# Fitting an antibody to a GspE N-terminal domain

How can an antibody grip a surface where hydrophobic side chains lie among charged ones and exposed backbone? That is the problem posed by the target, a type II secretion system protein GspE N-terminal domain-containing protein from Marispirochaeta.

Target sequence: MKKKRVPIGKFLVARGLLSVEEERAVAEEQKNLDEDDYEAFGRIAVRKGFITAEAVKEAMKERSRLEKNA

Starting antibody Fv: VH: EVQLQQSGPGLVKPSQTLSLTCAISGDSVSSNRIIWNWIRQSPSRGLEWLGRTISRSSWSNDYAVSVKSRITINPDTSKNQFSLQLNSVTPEDTAVYYCARSVTTLGPSSGGYGMEVWGQGTMVTVSS VL: QAVVTQPASVSGSPGQSITISCTGTSSDVAILLFVSWYQQHPGKAPKLIIYEVSKRPSGISYRFSGSKSGNTASLTISGLQAEDEANYYCSSMYPLISFGGGTKVTVL

This is the structural model for those sequences.
Amino acid sequence: MKKKRVPIGKFLVARGLLSVEEERAVAEEQKNLDEDDYEAFGRIAVRKGFITAEAVKEAMKERSRLEKNA
Amino acid sequence: EVQLQQSGPGLVKPSQTLSLTCAISGDSVSSNRIIWNWIRQSPSRGLEWLGRTISRSSWSNDYAVSVKSRITINPDTSKNQFSLQLNSVTPEDTAVYYCARSVTTLGPSSGGYGMEVWGQGTMVTVSS
Amino acid sequence: QAVVTQPASVSGSPGQSITISCTGTSSDVAILLFVSWYQQHPGKAPKLIIYEVSKRPSGISYRFSGSKSGNTASLTISGLQAEDEANYYCSSMYPLISFGGGTKVTVL
Repeated sequence: MKKKRVPIGKFLVARGLLSVEEERAVAEEQKNLDEDDYEAFGRIAVRKGFITAEAVKEAMKERSRLEKNA
Repeated sequence: EVQLQQSGPGLVKPSQTLSLTCAISGDSVSSNRIIWNWIRQSPSRGLEWLGRTISRSSWSNDYAVSVKSRITINPDTSKNQFSLQLNSVTPEDTAVYYCARSVTTLGPSSGGYGMEVWGQGTMVTVSS
Repeated sequence: QAVVTQPASVSGSPGQSITISCTGTSSDVAILLFVSWYQQHPGKAPKLIIYEVSKRPSGISYRFSGSKSGNTASLTISGLQAEDEANYYCSSMYPLISFGGGTKVTVL
């Protein structure tokens, strides 16, 4: 079932886990990737050192919980 | 019981730097996933968030666009406090200034991202 | 820049329920993702009464409830009492933290 979903980058910013400037930097890098080099937003953010993989994982779980309860 | 106690001068001359401190008891300024905020309030503009500092490895300080060029927020671990410096003040910076604590910890027992603890407020007048 | 807007005032009689709206100035879904509400009596610091749209901190009366629908979050005060007379602010956490203009609640 497809539902409206808050993009993970905006979720991370709204939660205070990523700054607006960091979110922009990750989104810009993702936009510029070749199709063969695609990389998910969270993985780019972790690779750039802005957030830990653990924090991304927990944020994704919280986002999923909020979608169910909404 | 976390408490925030503010201090700093109530009168500052135009073009000078406004400096305030917020002393923390019942928590550490370096506590993981805690956000330390500054907010101000004036009759004409209501509540205005100014910026924050976050005690975690992935942070950067975030500042409101309106003050970003003039503001600095710094933690001081040795005194367990955090400070606000606002440069080049004008009478438009006259306000009551508040510090506040919020939590970014995820999970069912977190306090959420609301500002749950506030300092008592410091009235700052910018006048000749 | 206003991210959310609120009515300037709301009034009600003791025992009634009142509702204060907090409307996003754009349709970005992240604006109302984590809405908080603050109560402020004159001369005092704001007090958090609702976070994450609908959750009450410990010690906050069940008479305060929060919700959202579409592009509007709402604070409802049931069983209105004289002590509820105060200013009420909503806040958005996206893109940066911001407050609505505040709503003065008058108890008639």

Heavy- and light-chain residues carry the prefixes H: and L:, and target residues carry none. Numbering is sequential along each chain. All structures and binding changes here are computed predictions, not measurements.

## 1. L:V29G and L:M93D

L:V29, in CDR-L1, rests against V6, and L:M93, in CDR-L3, against A14. Do these substitutions weaken or strengthen predicted binding?

They strengthen it, and both are carried forward. The glycine loses V6 and the aspartate only grazes A14. Elsewhere, L:D28 loses its salt bridge to K10, but H:R52 gains hydrogen bonds to the V13 and L18 backbone, and H:I54 settles against G16. The benefit may therefore be indirect.

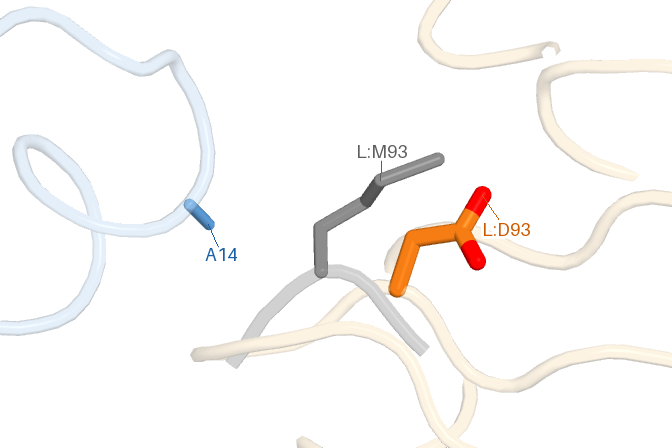
L:M93D beside A14, with the old side chain gray, the new one orange and the target blue. These views use one predicted model apiece and draw its polar contacts as dashes; some don't hold up in repeat predictions, and the text doesn't count them.

## 2. H:S57Y and L:F34E

H:S57, in CDR-H2, brushes G49, while L:F34, in CDR-L1, lies against F11, A14, R15 and L66. Does modelled binding get worse or better?

Worse, and the running best stays. The tyrosine reaches F50 and T52, and the glutamate pairs with R15. A salt bridge probably cannot repay the lost hydrophobic packing, though either substitution could be responsible.

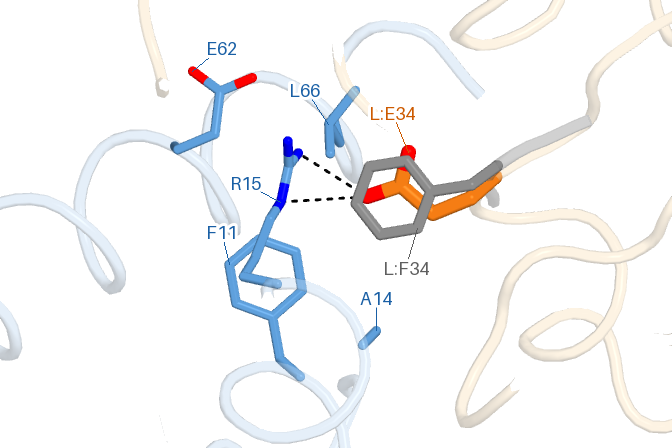
L:F34E with F11, A14, R15, E62 and L66.

## 3. H:T104V and L:I97P

H:T104, in CDR-H3, leans on R15; L:I97, in CDR-L3, has no stable target contact. Which is predicted to bind more tightly, this mutant or the running best?

The mutant, which becomes the running best. Valine still leans on R15, and proline stays clear of the target. The contacts do not explain the gain, although proline might stiffen its loop.

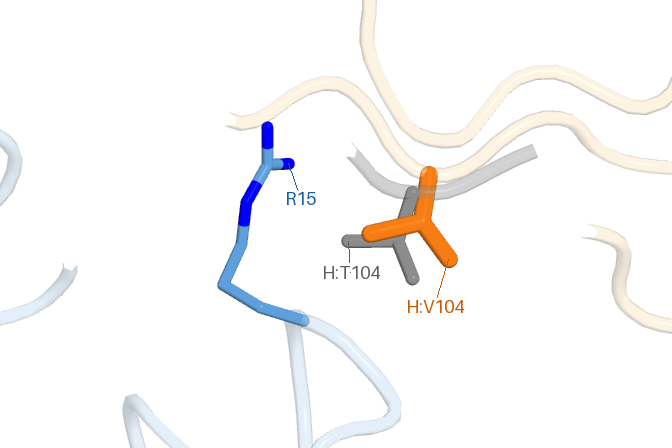
H:T104V beside R15.

## 4. H:I35Y and L:L96F

H:I35, in CDR-H1, skims G16, and L:L96, in CDR-L3, nestles against V13 and V20. Is this mutant expected to be a worse binder?

Yes, far worse, and it is dropped. Tyrosine hydrogen-bonds to the G16 backbone, but phenylalanine keeps only V20. The antibody shifts, and H:R52 loses its backbone bonds. One or both rings may be too bulky for the earlier fit.

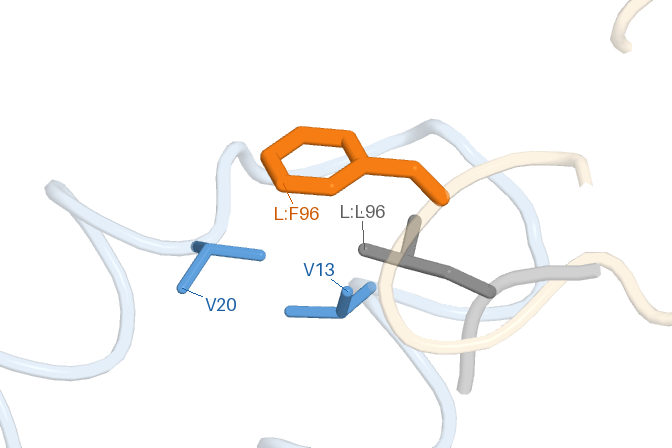
L:L96F with V13 and V20.

## 5. H:R56N, H:T105Q, H:Y113V and L:P95W

H:R56, in CDR-H2, bonds to the L17 and F50 backbone, packs against L17 and pairs with E22. In CDR-H3, H:T105 makes a backbone hydrogen bond with R15 and H:Y113 grazes A14. L:P95 sits on V13. Do these substitutions compromise predicted recognition?

Yes, severely, so none is kept. Glutamine preserves the R15 bond, valine meets R15, and tryptophan spreads across K10, V13, V20 and E23. Asparagine retains only the L17 hydrogen bond. Losing arginine's reach and charge is a plausible cause, as is crowding by tryptophan.

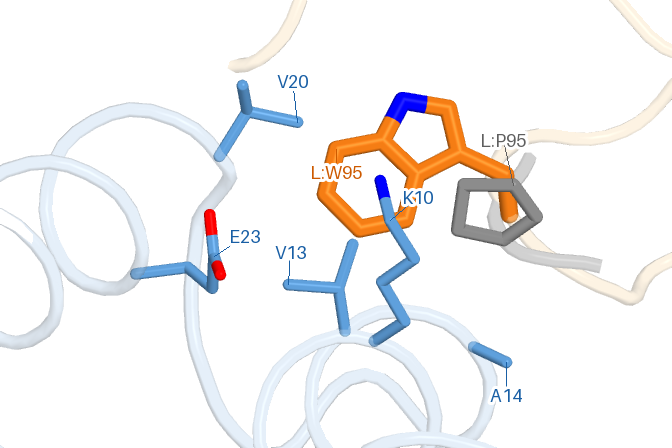
L:P95W with K10, V13, A14, V20 and E23.

## 6. H:G112P and H:Y113L

These CDR-H3 neighbours lightly touch R15 and A14, respectively. Does replacing them weaken or strengthen computed binding?

Neither; it holds about steady, and the running best stands. Proline makes no lasting contact, while leucine lies against R15. This stretch seems tolerant of change.

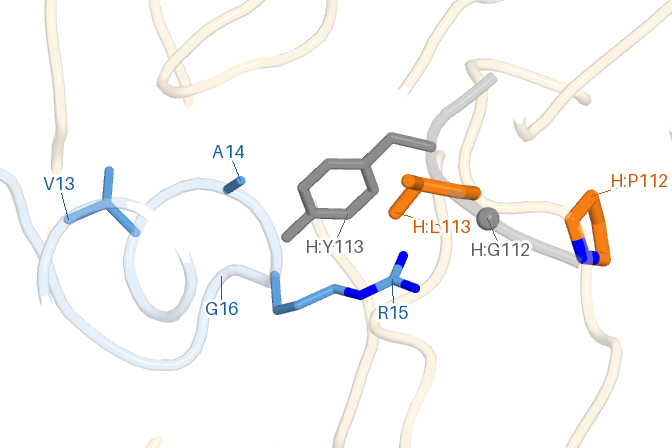
H:G112P and H:Y113L near V13, A14, R15 and G16.

## 7. H:S60A and L:G29V

H:S60, in CDR-H2, grazes S19, and L:G29 is out of contact. Does predicted binding get worse or better?

Most likely neither, so the mutant is set aside. Alanine brushes S19 and E22, and the restored valine does not regain V6. H:R56 loses its F50 bond, which appears dispensable.

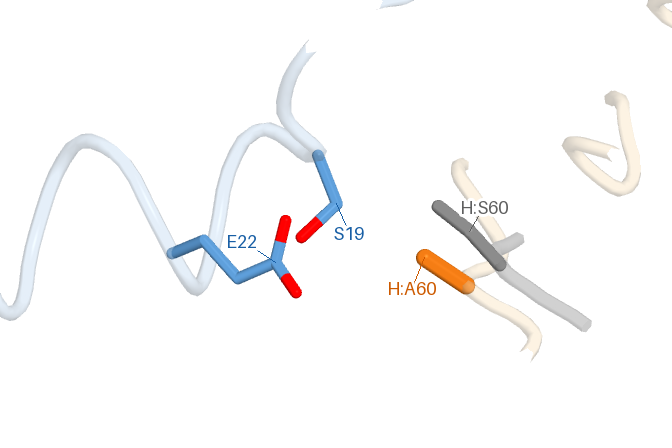
H:S60A near S19 and E22.

## 8. H:R56G, H:S60T, H:Y113K and L:F34D

H:R56 engages L17, F50 and E22, and L:F34 covers F11, A14, R15 and L66. H:S60 and H:Y113 just reach S19 and A14, respectively. Which binds more tightly in the model, mutant or running best?

The running best, which is retained. Threonine skims S19 and E22, and lysine rests on R15. Glycine gives up the arginine's contacts, while aspartate trades the ring's packing for an R15 salt bridge. These losses echo mutants 2 and 5 and are the likeliest causes.

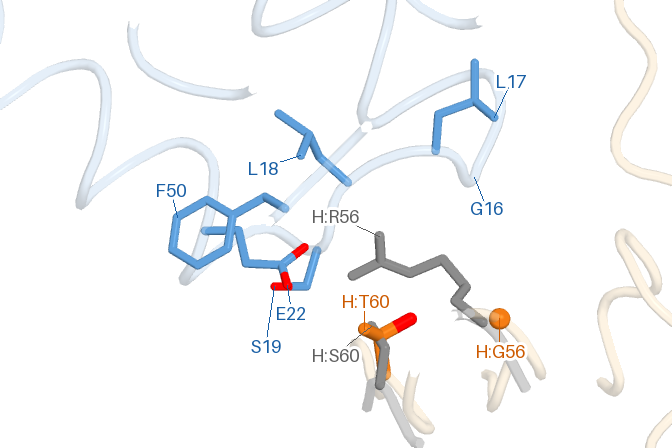
H:R56G and H:S60T with G16, L17, L18, S19, E22 and F50.

## 9. H:R52L and L:L96Y

H:R52, in CDR-H2, hydrogen-bonds to the V13 and L18 backbone; L:L96 contacts V13 and V20. Is this mutant predicted to bind worse?

Yes, much worse, and it is discarded. Leucine's side chain cannot donate hydrogen bonds and loses touch with the target. Tyrosine keeps only V20. As in mutant 4, a ring at L:96 coincides with loss of the H:52 bonds, so their effects cannot be separated.

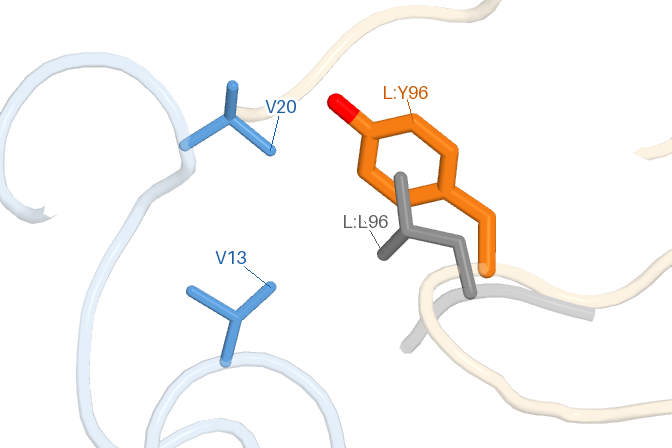
L:L96Y with V13 and V20.

## 10. H:S60R and L:F34L

H:S60 sits at the edge of S19, and L:F34 packs among F11, A14, R15 and L66. Do these substitutions compromise modelled recognition?

No, it is about the same, and the running best remains. Arginine packs against S19 and forms a salt bridge with E22. Leucine keeps R15 and L66. A hydrophobic replacement at L:34 seems better tolerated than an acid, though the new salt bridge could mask a cost.

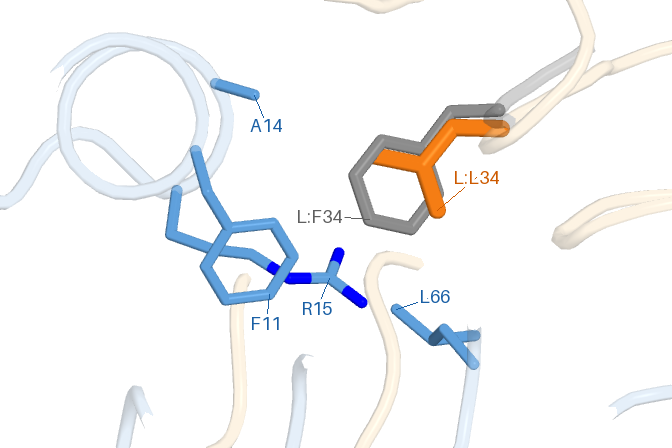
L:F34L with F11, A14, R15 and L66.

## 11. H:S60D and H:V104T

H:S60 brushes S19, and H:V104 leans on R15. Do these substitutions weaken or strengthen predicted binding?

They weaken it and are left behind. Threonine keeps its packing and adds a hydrogen bond to the R15 backbone, but aspartate lands near the like-charged E22. Repulsion would fit the tolerance of alanine and arginine at H:60. However, the threonine also undoes part of mutant 3.

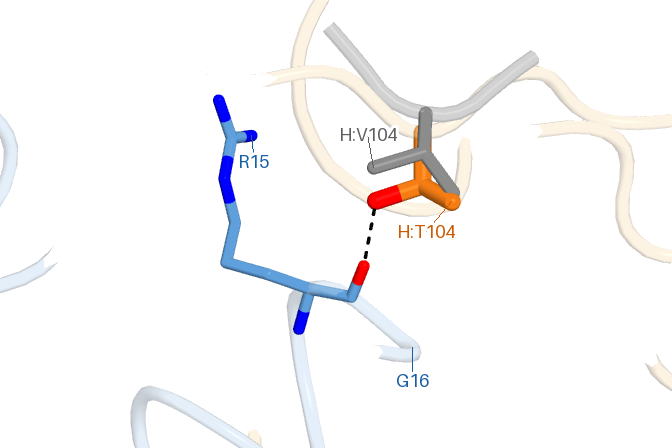
H:V104T beside R15 and G16.

## 12. H:R33N, H:G112P, H:E116D and L:L32I

H:R33, in CDR-H1, grazes L17, and H:G112 grazes R15. H:E116 in CDR-H3 and L:L32 in CDR-L1 have no regular target partner. Does computed binding get worse or better?

Better, and all four enter the running best. None of the new residues holds a steady contact. Instead, H:R56 gains a bond to the G16 backbone, L:F34 reaches V6, and L:L33 moves from V6 and F11 to A70. The loops may be settling differently, but no single substitution can be credited.

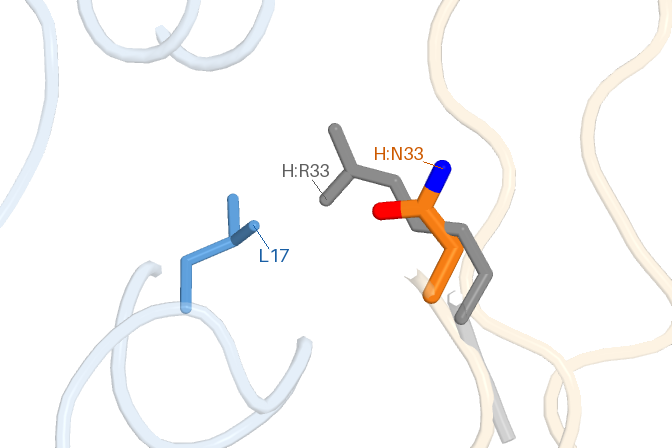
H:R33N near L17.

## 13. H:N32S and H:M115L

Neither H:N32, in CDR-H1, nor H:M115, in CDR-H3, engages the target. Which is expected to bind more tightly, mutant or running best?

They look equivalent, so nothing is carried forward. Both replacements stay out of contact. L:P95 loses a backbone bond with A14 and gains packing on K10, perhaps an even trade.

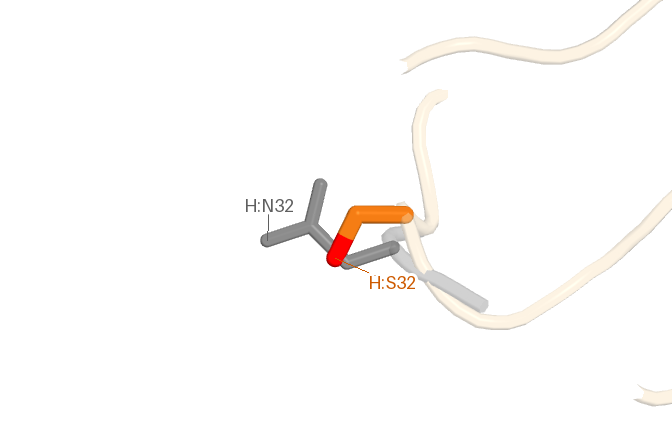
H:N32S, with no target residue close enough to draw.

## 14. H:S31G, H:N33S, H:Y113L and H:M115L

H:Y113 now rests on R15, while H:S31 and H:N33 in CDR-H1, like H:M115, make no stable contact. Is this mutant a worse binder in the model?

Yes, and it is dropped. Leucine at H:113 keeps R15, and the other replacements remain out of contact. H:R56 loses G16 and L18, and L:E52 loses L66. Both leucines were tolerated in earlier mutants, so a change in CDR-H1 shape is a tentative explanation.

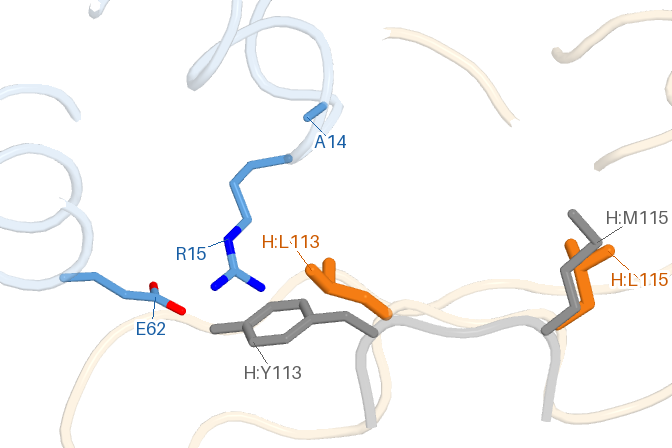
H:Y113L and H:M115L near A14, R15 and E62.

## 15. H:N32S and H:S55Y

Both H:N32 and H:S55, in CDR-H2, lack a steady target contact. Do these substitutions compromise predicted recognition?

No, it is essentially unaffected, and the running best stays. Even the large tyrosine finds no partner, suggesting that these positions lie outside the binding surface.

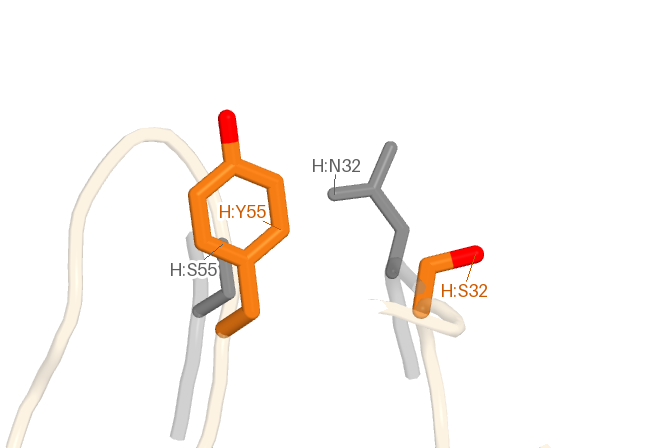
H:N32S and H:S55Y, with no target residue near enough to show.

## 16. H:V104K and H:G107V

In CDR-H3, H:V104 lies against R15 and L17, while H:G107 skims E58, E62 and R65. Does this pair weaken or strengthen modelled binding?

Neither, and it is not adopted. Lysine packs against G16, and the new valine has no lasting contact, so H:104 apparently need not be hydrophobic. H:R56 loses G16 and L18 here too, so those losses alone probably do not explain mutant 14.

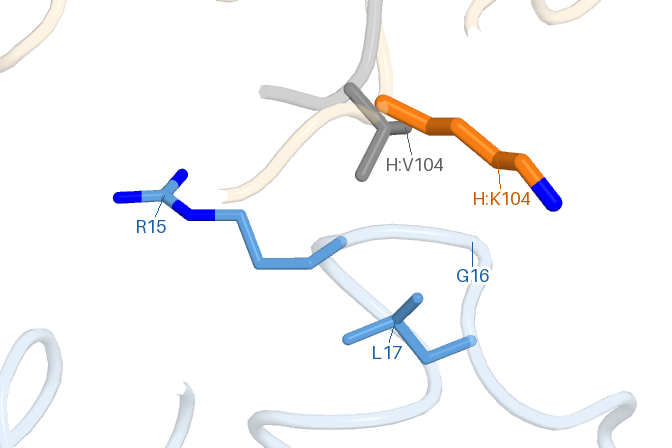
H:V104K with R15, G16 and L17.

## What this target wants

The best design is mutant 12, which combines its own substitutions with those of mutants 1 and 3. It is predicted to bind far better than the start, with a confidently modelled interface.

Final sequence: VH: EVQLQQSGPGLVKPSQTLSLTCAISGDSVSSNNIIWNWIRQSPSRGLEWLGRTISRSSWSNDYAVSVKSRITINPDTSKNQFSLQLNSVTPEDTAVYYCARSVVTLGPSSGPYGMDVWGQGTMVTVSS VL: QAVVTQPASVSGSPGQSITISCTGTSSDGAIILFVSWYQQHPGKAPKLIIYEVSKRPSGISYRFSGSKSGNTASLTISGLQAEDEANYYCSSDYPLPSFGGGTKVTVL

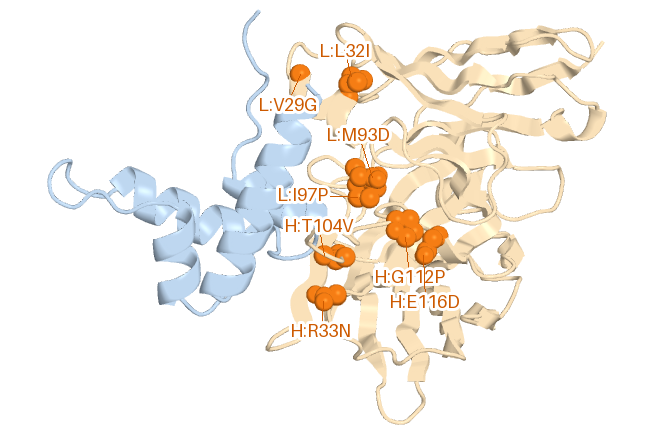
The whole final complex, with the target pale blue, the binder pale orange and side chains that differ from the start as orange spheres.

The predictions favor long hydrogen-bond donors facing the target's backbone from V13 to L18. Arginines at H:52 and H:56 fill this role, and H:R56 also pairs with E22.

They also favor hydrophobic side chains of suitable size: phenylalanine, or perhaps leucine, at L:34 near F11, A14 and L66, and leucine at L:96 against V13 and V20. H:L106 covers L17, E58 and A59, and L:E52 and H:K68 form salt bridges with R15 and E21, though these positions were never varied. H:104 and H:113 accept more than one kind of side chain.

The predictions argue against removing either arginine, placing an acid at L:34 or H:60, or putting an aromatic ring at L:96. Because every mutant combines substitutions, these preferences remain inferences.